Mutating a nanobody against the accessory protein TnpB

The target is the IS66 family insertion sequence element accessory protein TnpB from a Polyangiaceae bacterium.

Target sequence: MLDLFIPRQINKVLIYPKPISMRWGTTRLRSFCADTLGVEPQPDMAFLFTNKKQDTLLLYLVSEDGDQTLMKKLDRGAFMVPTAQPDGPPFVSVRRSALSKLFR

Starting nanobody, numbered sequentially along the chain: QVQLQESGGGLVQAGGSLRLSCAASRSISSFKSMNWYRQPPGMQRELVATIRYSGSTTYADSVKGRFTISRDRARNTVYLQMNSLKPEDTGVYYCNAKGWFEPDSRGSGYWGQGTQVTVSS

Folding the sequences together gives this model.
Amino acid sequence: MLDLFIPRQINKVLIYPKPISMRWGTTRLRSFCADTLGVEPQPDMAFLFTNKKQDTLLLYLVSEDGDQTLMKKLDRGAFMVPTAQPDGPPFVSVRRSALSKLFR
Amino acid sequence: QVQLQESGGGLVQAGGSLRLSCAASRSISSFKSMNWYRQPPGMQRELVATIRYSGSTTYADSVKGRFTISRDRARNTVYLQMNSLKPEDTGVYYCNAKGWFEPDSRGSGYWGQGTQVTVSS
Repeated sequence: MLDLFIPRQINKVLIYPKPISMRWGTTRLRSFCADTLGVEPQPDMAFLFTNKKQDTLLLYLVSEDGDQTLMKKLDRGAFMVPTAQPDGPPFVSVRRSALSKLFR
Repeated sequence: QVQLQESGGGLVQAGGSLRLSCAASRSISSFKSMNWYRQPPGMQRELVATIRYSGSTTYADSVKGRFTISRDRARNTVYLQMNSLKPEDTGVYYCNAKGWFEPDSRGSGYWGQGTQVTVSS
């Protein structure tokens, strides 16, 4: 079961189904969300990214006083990335309750 | 914040053609849809054409076969090619972009300021 801290105000979790660099900072993550995902980051949103091995998770959050990233490296297993719909957005929107099931 | 800037409107004789452009301040590839609306004199704003994220398009019956919506991702621009123009096509034409969490309603999304198209007989 994946144990990932997500603040209580988050009601949308947006998962990008392709790998990104885990070295991206908040400036690049913000522009990627806006320009590539087409989603202006809002305080009720969390963006979840992973690397090619899917053993490292990067959570991107915004708040009124700034941006945050939280990184989690799995000791074993892998984050299971959901499949995006071909005709839909370039991300998968999930409820926070579904996150614990995205681990094997 | 998304800014949309229309251009290409003007006065044209019936049977003529115009191409409208809409330049966006953000990547147009990431919107759910890009749309053209028009507001004829004294009437409500009506949907004219839509291009979706997938590239699929739809048109109002009144313009089908005469108008073509298209996009240029490299220039971040959406176009409306209007052929065989009629006086009934006169109105203010608005570019509209809808994000993934926007409803499909007429009042939603991001709007340009509009460009006037006048078709004289």

All structures and binding effects described here come from computation rather than measurement.

Introducing S to F at position 30, in CDR1, is predicted to lower the binder's affinity for the target. Neither the starting design nor this mutant can be placed reliably on the target, so no contact explains why the large aromatic ring fares worse than the small hydroxyl. The starting design remains the baseline.

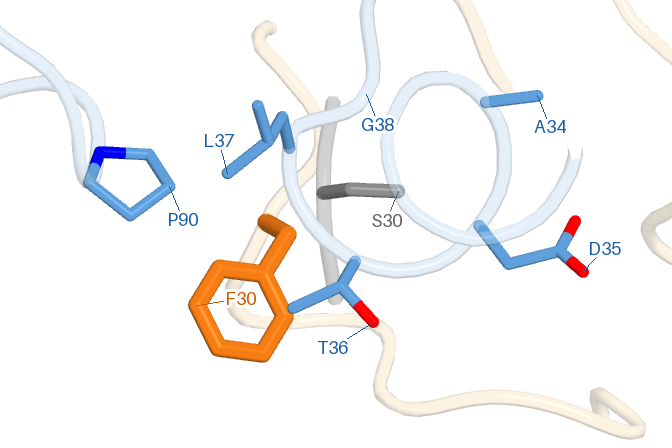
S to F at position 30 near target residues A34 to G38 and P90, with the old side chain gray, the new one orange and the target blue. These views use one predicted model apiece and draw its polar contacts as dashes; the discussion ignores those that don't recur across predictions.

With Y to Q at position 53 in CDR2 and W to V at position 100 in CDR3, the modelled complex seems more loosely bound. The mutant gives up aromatic surface in both loops, but its placement is still uncertain and neither mutation can be singled out. Both are discarded.

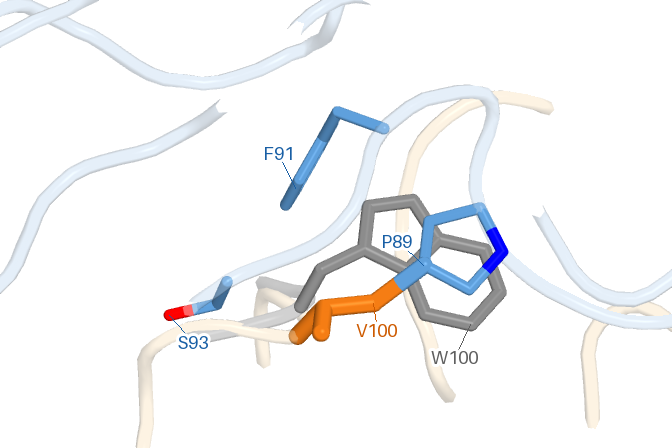
W to V at position 100 near target P89, F91 and S93, with the old binder laid onto the new pose.

If the binder undergoes Y to H at position 53 and S to T at position 105, its complex with the target is expected to form more readily. A defined binding mode now emerges, in which the binder's H53 grazes target G88, while its T105, in CDR3, makes no lasting contact. The smaller ring may sit more easily beside this target loop, although the mutations are not tested separately. This mutant becomes the baseline.

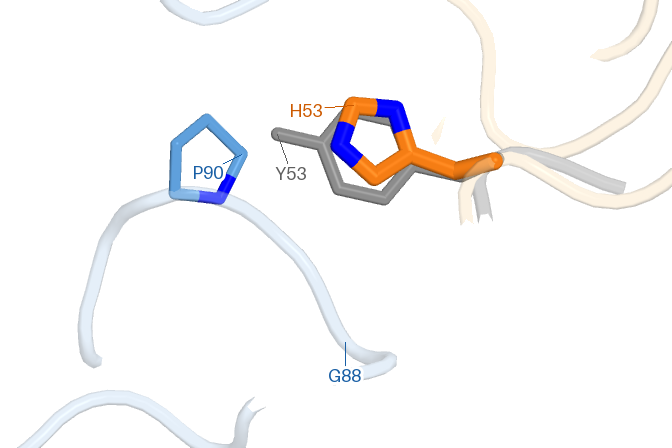
Y to H at position 53 beside target G88 and P90.

Introducing W to L at position 100 sharply lowers the predicted affinity. In the baseline, the binder's W100 donates a hydrogen bond to the backbone of target L37 and lies against G38, G88, P89, P90 and F91. Glycines and prolines offer exposed surfaces that suit a broad, flat ring. Leucine has neither that shape nor a hydrogen bond donor, which may be why the mutant has no well-defined placement. W100 stays.

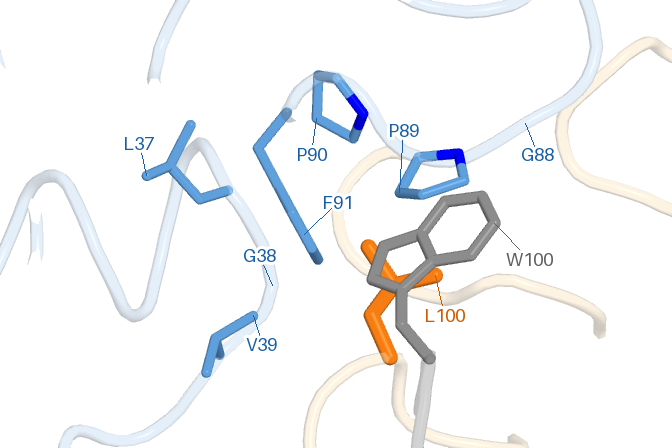
W to L at position 100, laid onto the earlier pose, among target L37 to V39 and G88 to F91.

With Y in place of W at position 100, the complex appears more loosely bound in the prediction. Tyrosine is aromatic and can donate a hydrogen bond, yet the binding mode again becomes uncertain. Its single ring and differently placed donor probably cannot span the two target loops as the indole does. The baseline is unchanged.

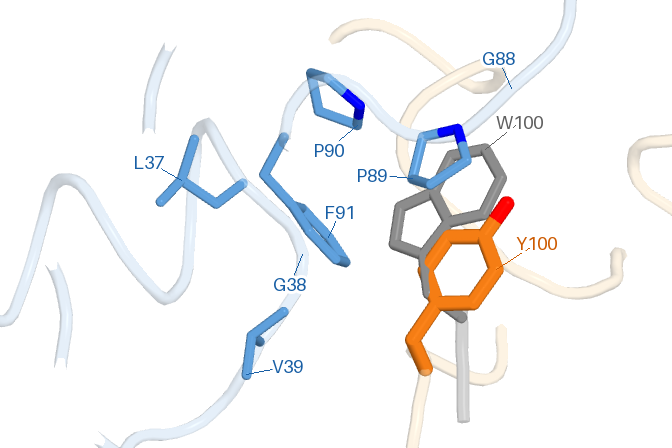
W to Y at position 100 among target L37 to V39 and G88 to F91.

If the binder undergoes W to F at position 100 and F to Y at position 101, the complex is predicted to form less readily. The baseline's F101 rests on a largely hydrophobic patch made of target K12, L14, V39, M45 and F91. The mutant brings a hydroxyl to this patch while shrinking the ring at position 100. Either could account for its unresolved placement, and neither is kept.

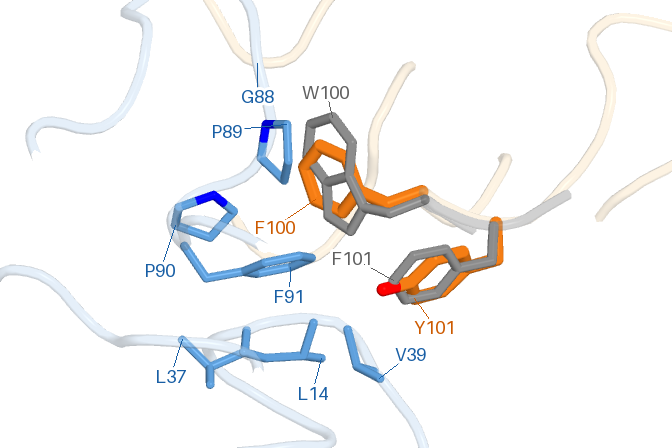
W to F at position 100 and F to Y at position 101, with target L14, L37, V39 and G88 to F91.

Introducing R to N at position 26 and W to R at position 100 greatly lowers the computed affinity. The baseline's R26, in CDR1, forms a salt bridge with target E40 that neutral asparagine cannot make, and arginine at position 100 puts a flexible, charged group where the indole lay. No dependable binding mode remains. Losing tryptophan may be sufficient explanation, given the single mutants above, and the pair is dropped.

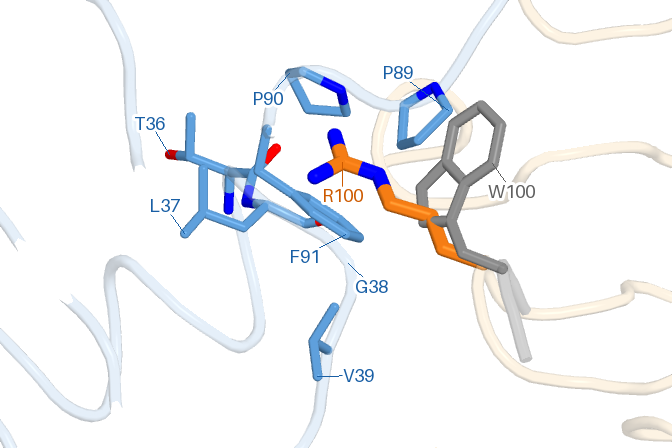
W to R at position 100, laid onto the earlier pose, near target T36 to V39 and P89 to F91.

With S to N at position 27 and F to D at position 101, the modelled complex seems less tightly bound and loses its defined arrangement. The binder's S27 only brushes target D35 in the baseline, whereas its F101 covers the hydrophobic patch. Placing a carboxylate on that patch is the likelier cause, though this pair cannot establish it. The baseline stands.

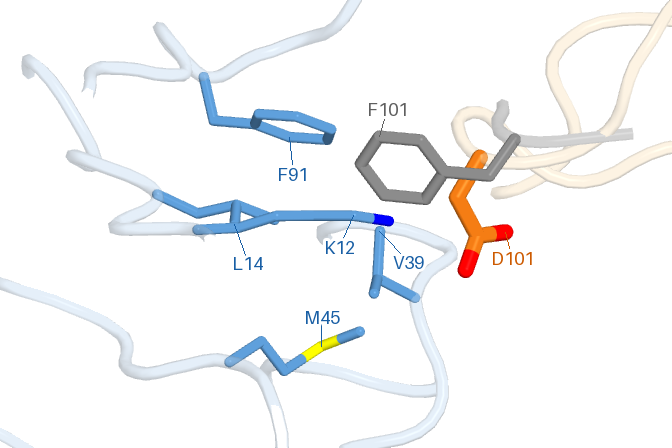
F to D at position 101 beside target K12, L14, V39, M45 and F91.

If the binder undergoes F to W at position 101, the complex is expected to form less readily. The side chain remains aromatic, but the mutant cannot be positioned with confidence. The patch around target L14, V39 and M45 may accommodate a single ring better than a bulkier indole, and the binder retains F101.

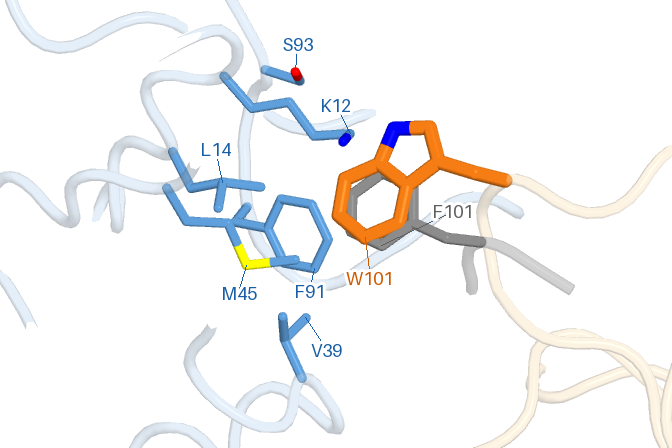
F to W at position 101 beside target K12, L14, V39, M45, F91 and S93.

Introducing R to I at position 26 and G to K at position 99 raises the predicted affinity considerably. The binder's I26 gives up the salt bridge to target E40 and leans on D35. In CDR3, where glycine made no stable contact, K99 takes over that salt bridge, lies along target G38 and E40, and hydrogen bonds to the backbone of A34. Lysine plausibly suits the site because it reaches both the acid and the end of the target helix.

Elsewhere, the binder's S30 gains a hydrogen bond to the backbone of target D35 and contact with T36, while its W100 forms a main-chain hydrogen bond with G38 and leaves P90. The gain belongs to the pair of mutations, and both enter the baseline.

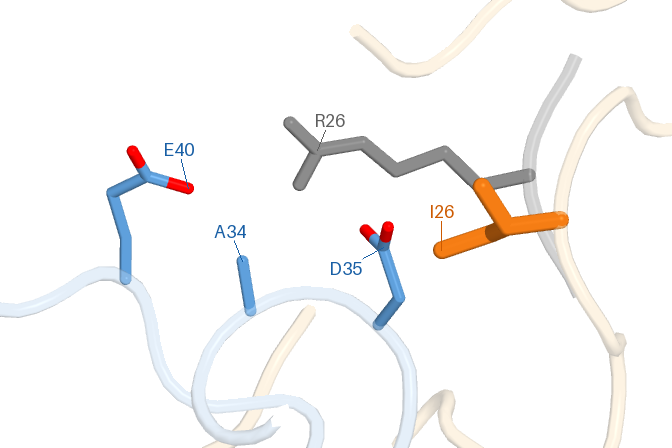
R to I at position 26 near target A34, D35 and E40.

With E to Q at position 102, in CDR3, the computed complex seems more tightly bound. Neither side chain touches the target consistently, so the contacts do not explain the improvement. Removing a negative charge might help near an acidic surface, but this is conjecture. The mutation is carried forward.

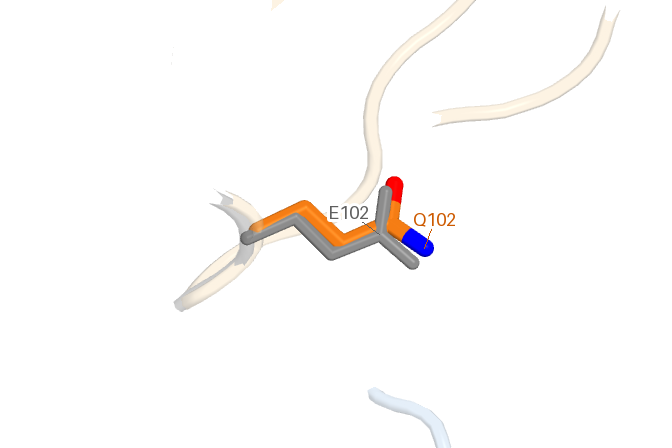
E to Q at position 102, with no target residue close enough to be drawn.

If the binder undergoes Y to V at position 110, in CDR3, the complex is predicted to form less readily. The binder's Y110 hydrogen bonds to target E40, which short, nonpolar valine cannot do. The interface also shifts: binder Q3 and S27 pick up contacts with the target helix, while S30 loses its hold on D35 and T36, and K99 its bond to A34. The tyrosine may therefore help keep its neighbours in register, and it stays.

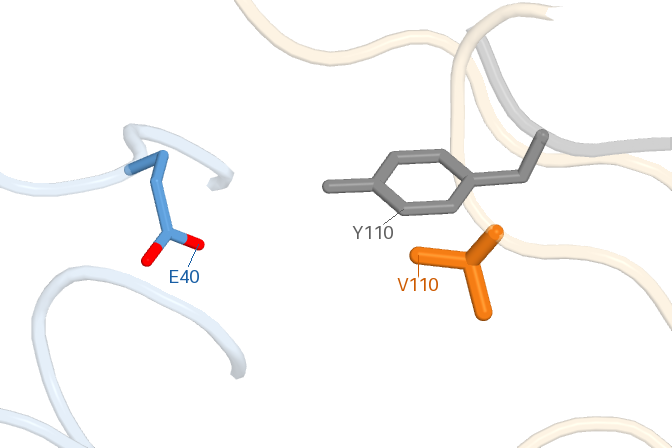
Y to V at position 110 beside target E40.

Introducing K to S at position 99 markedly lowers the expected affinity and leaves the binding mode undetermined. Serine lacks the charge to pair with target E40 and the length to lie along G38 towards A34. This single mutation suggests that the baseline depends heavily on its K99, which is retained.

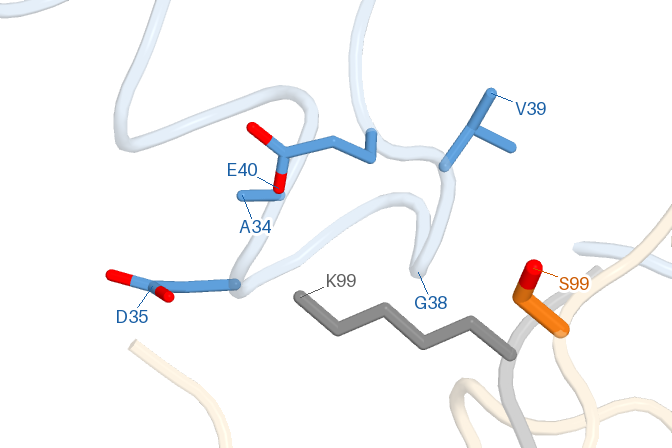
K to S at position 99 near target A34, D35 and G38 to E40.

With F to L at position 101, the modelled complex seems more loosely bound. The binder's L101 still meets target L14, V39, M45 and F91 but no longer reaches K12, and its W100 exchanges contact with V39 for P90. A smaller hydrophobic side chain apparently preserves the binding mode while covering the patch less fully. The baseline keeps F101.

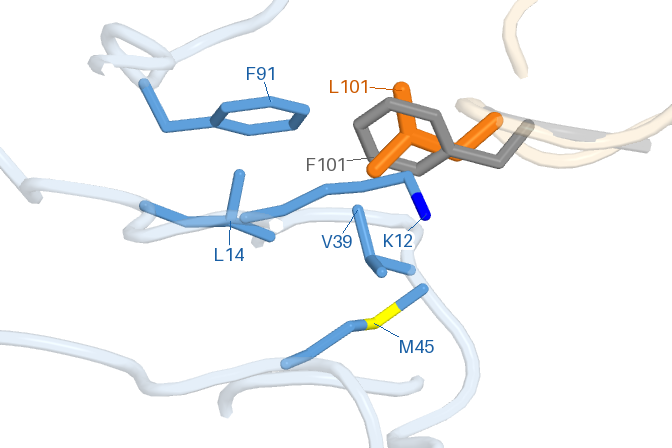
F to L at position 101 beside target K12, L14, V39, M45 and F91.

If the binder undergoes W to Q at position 100, the complex is expected to form far less readily. The baseline's W100 now rests on target G38, V39, G88, P89 and F91. Glutamine could in principle keep the main-chain bond to G38, yet no reliable placement survives, which points to the broad ring as the important feature. The mutant is set aside.

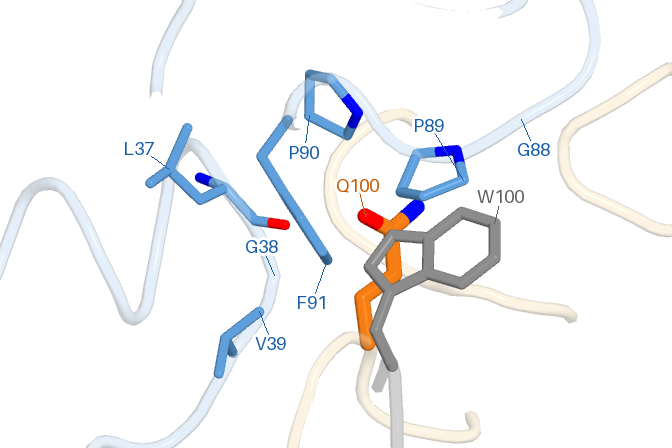
W to Q at position 100, laid onto the earlier pose, among target L37 to V39 and G88 to F91.

Introducing K to R at position 99 and F to S at position 101 strongly lowers the predicted affinity, and the arrangement of the complex becomes unclear. Arginine preserves the charge facing target E40, but serine withdraws the ring from the hydrophobic patch. That loss could mask the effect of arginine, so its suitability remains open. Neither mutation is adopted.

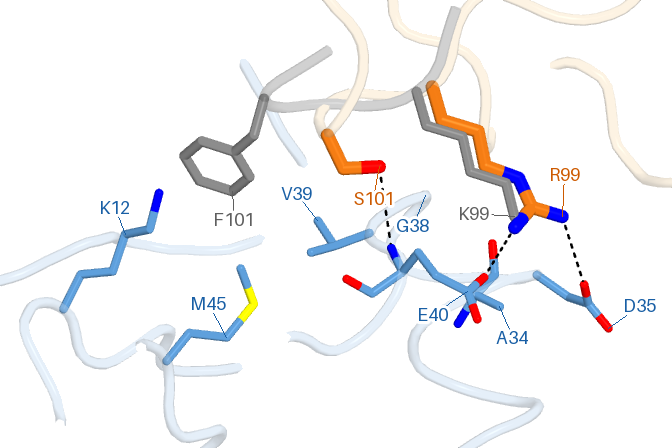
K to R at position 99 and F to S at position 101, with target K12, A34, D35, G38 to E40 and M45.

With S to T at position 30, the complex appears less tightly bound in the prediction. The binder's T30 keeps the hydrogen bond to the backbone of target D35, but presses against D35 instead of T36. The added methyl group may fit poorly so close to the helix, and serine is kept.

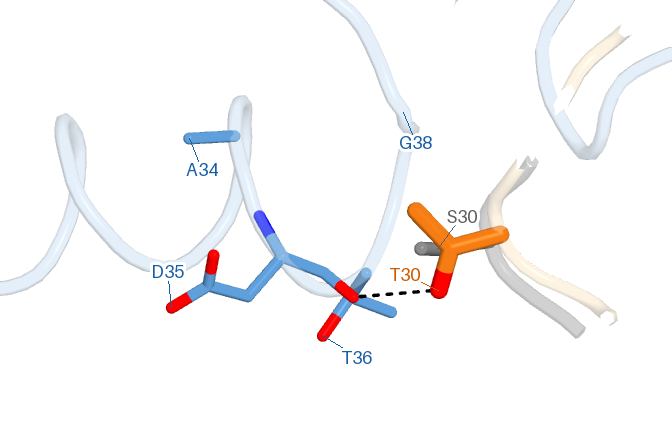
S to T at position 30 near target A34, D35, T36 and G38.

If the binder undergoes H to G at position 53 and K to L at position 99, the complex is predicted to form much less readily. The baseline's H53 rests on target G88, whereas glycine only skims D87. The binder's L99 still lies along G38 and E40 but loses the salt bridge and the bond to A34. Its F101 gains main-chain bonds to G38 and E40 while slipping off L14, and its S30 and W100 also shift. Losing the charge probably matters, although the missing histidine may contribute too. Both mutations are rejected.

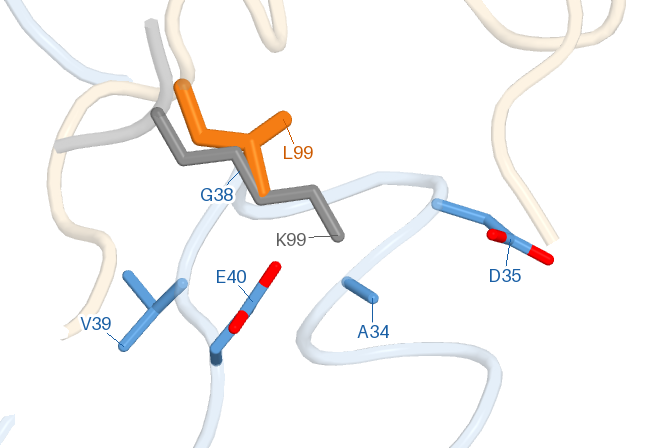
K to L at position 99 near target A34, D35 and G38 to E40.

The best design overall is thus the baseline reached with E to Q at position 102. It also carries R to I at position 26, Y to H at position 53, G to K at position 99 and S to T at position 105. It has a confidently modelled interface and is predicted to bind far better than the starting nanobody.

Final sequence: QVQLQESGGGLVQAGGSLRLSCAASISISSFKSMNWYRQPPGMQRELVATIRHSGSTTYADSVKGRFTISRDRARNTVYLQMNSLKPEDTGVYYCNAKKWFQPDTRGSGYWGQGTQVTVSS

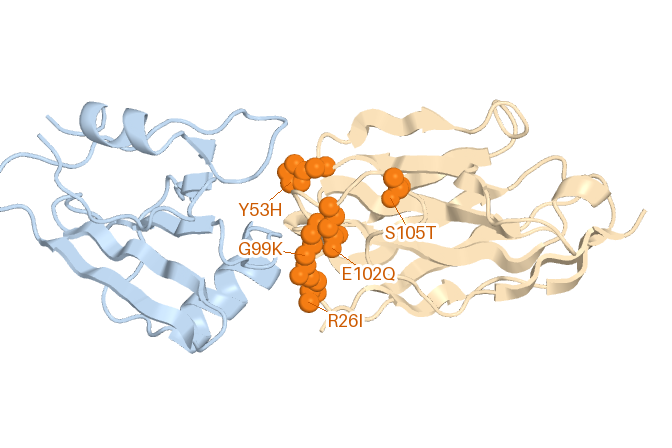
The final complex, with the target pale blue, the binder pale orange and the side chains that differ from the start as orange spheres.

For this target, the predictions favor an interface centred on three consecutive CDR3 residues of the binder. Position 99 needs a long, positively charged side chain, lysine here, to reach target E40 and the backbone of A34. Position 100 needs the broad ring of tryptophan between target G38 and V39 on one side and G88, P89 and F91 on the other. Position 101 is best served by phenylalanine on the hydrophobic patch around target L14, V39 and M45.

Around this core, the predictions favor the binder's Y110 bonding to target E40 and a small S30 against the helix, with I26 on target D35, H53 on G88 and S54 on D87 completing the rim. They also prefer glutamine to glutamate at position 102. They argue against a short or uncharged residue at 99, any tested replacement of tryptophan at 100, a smaller, larger or polar side chain at 101, added bulk at 30 and loss of the tyrosine at 110.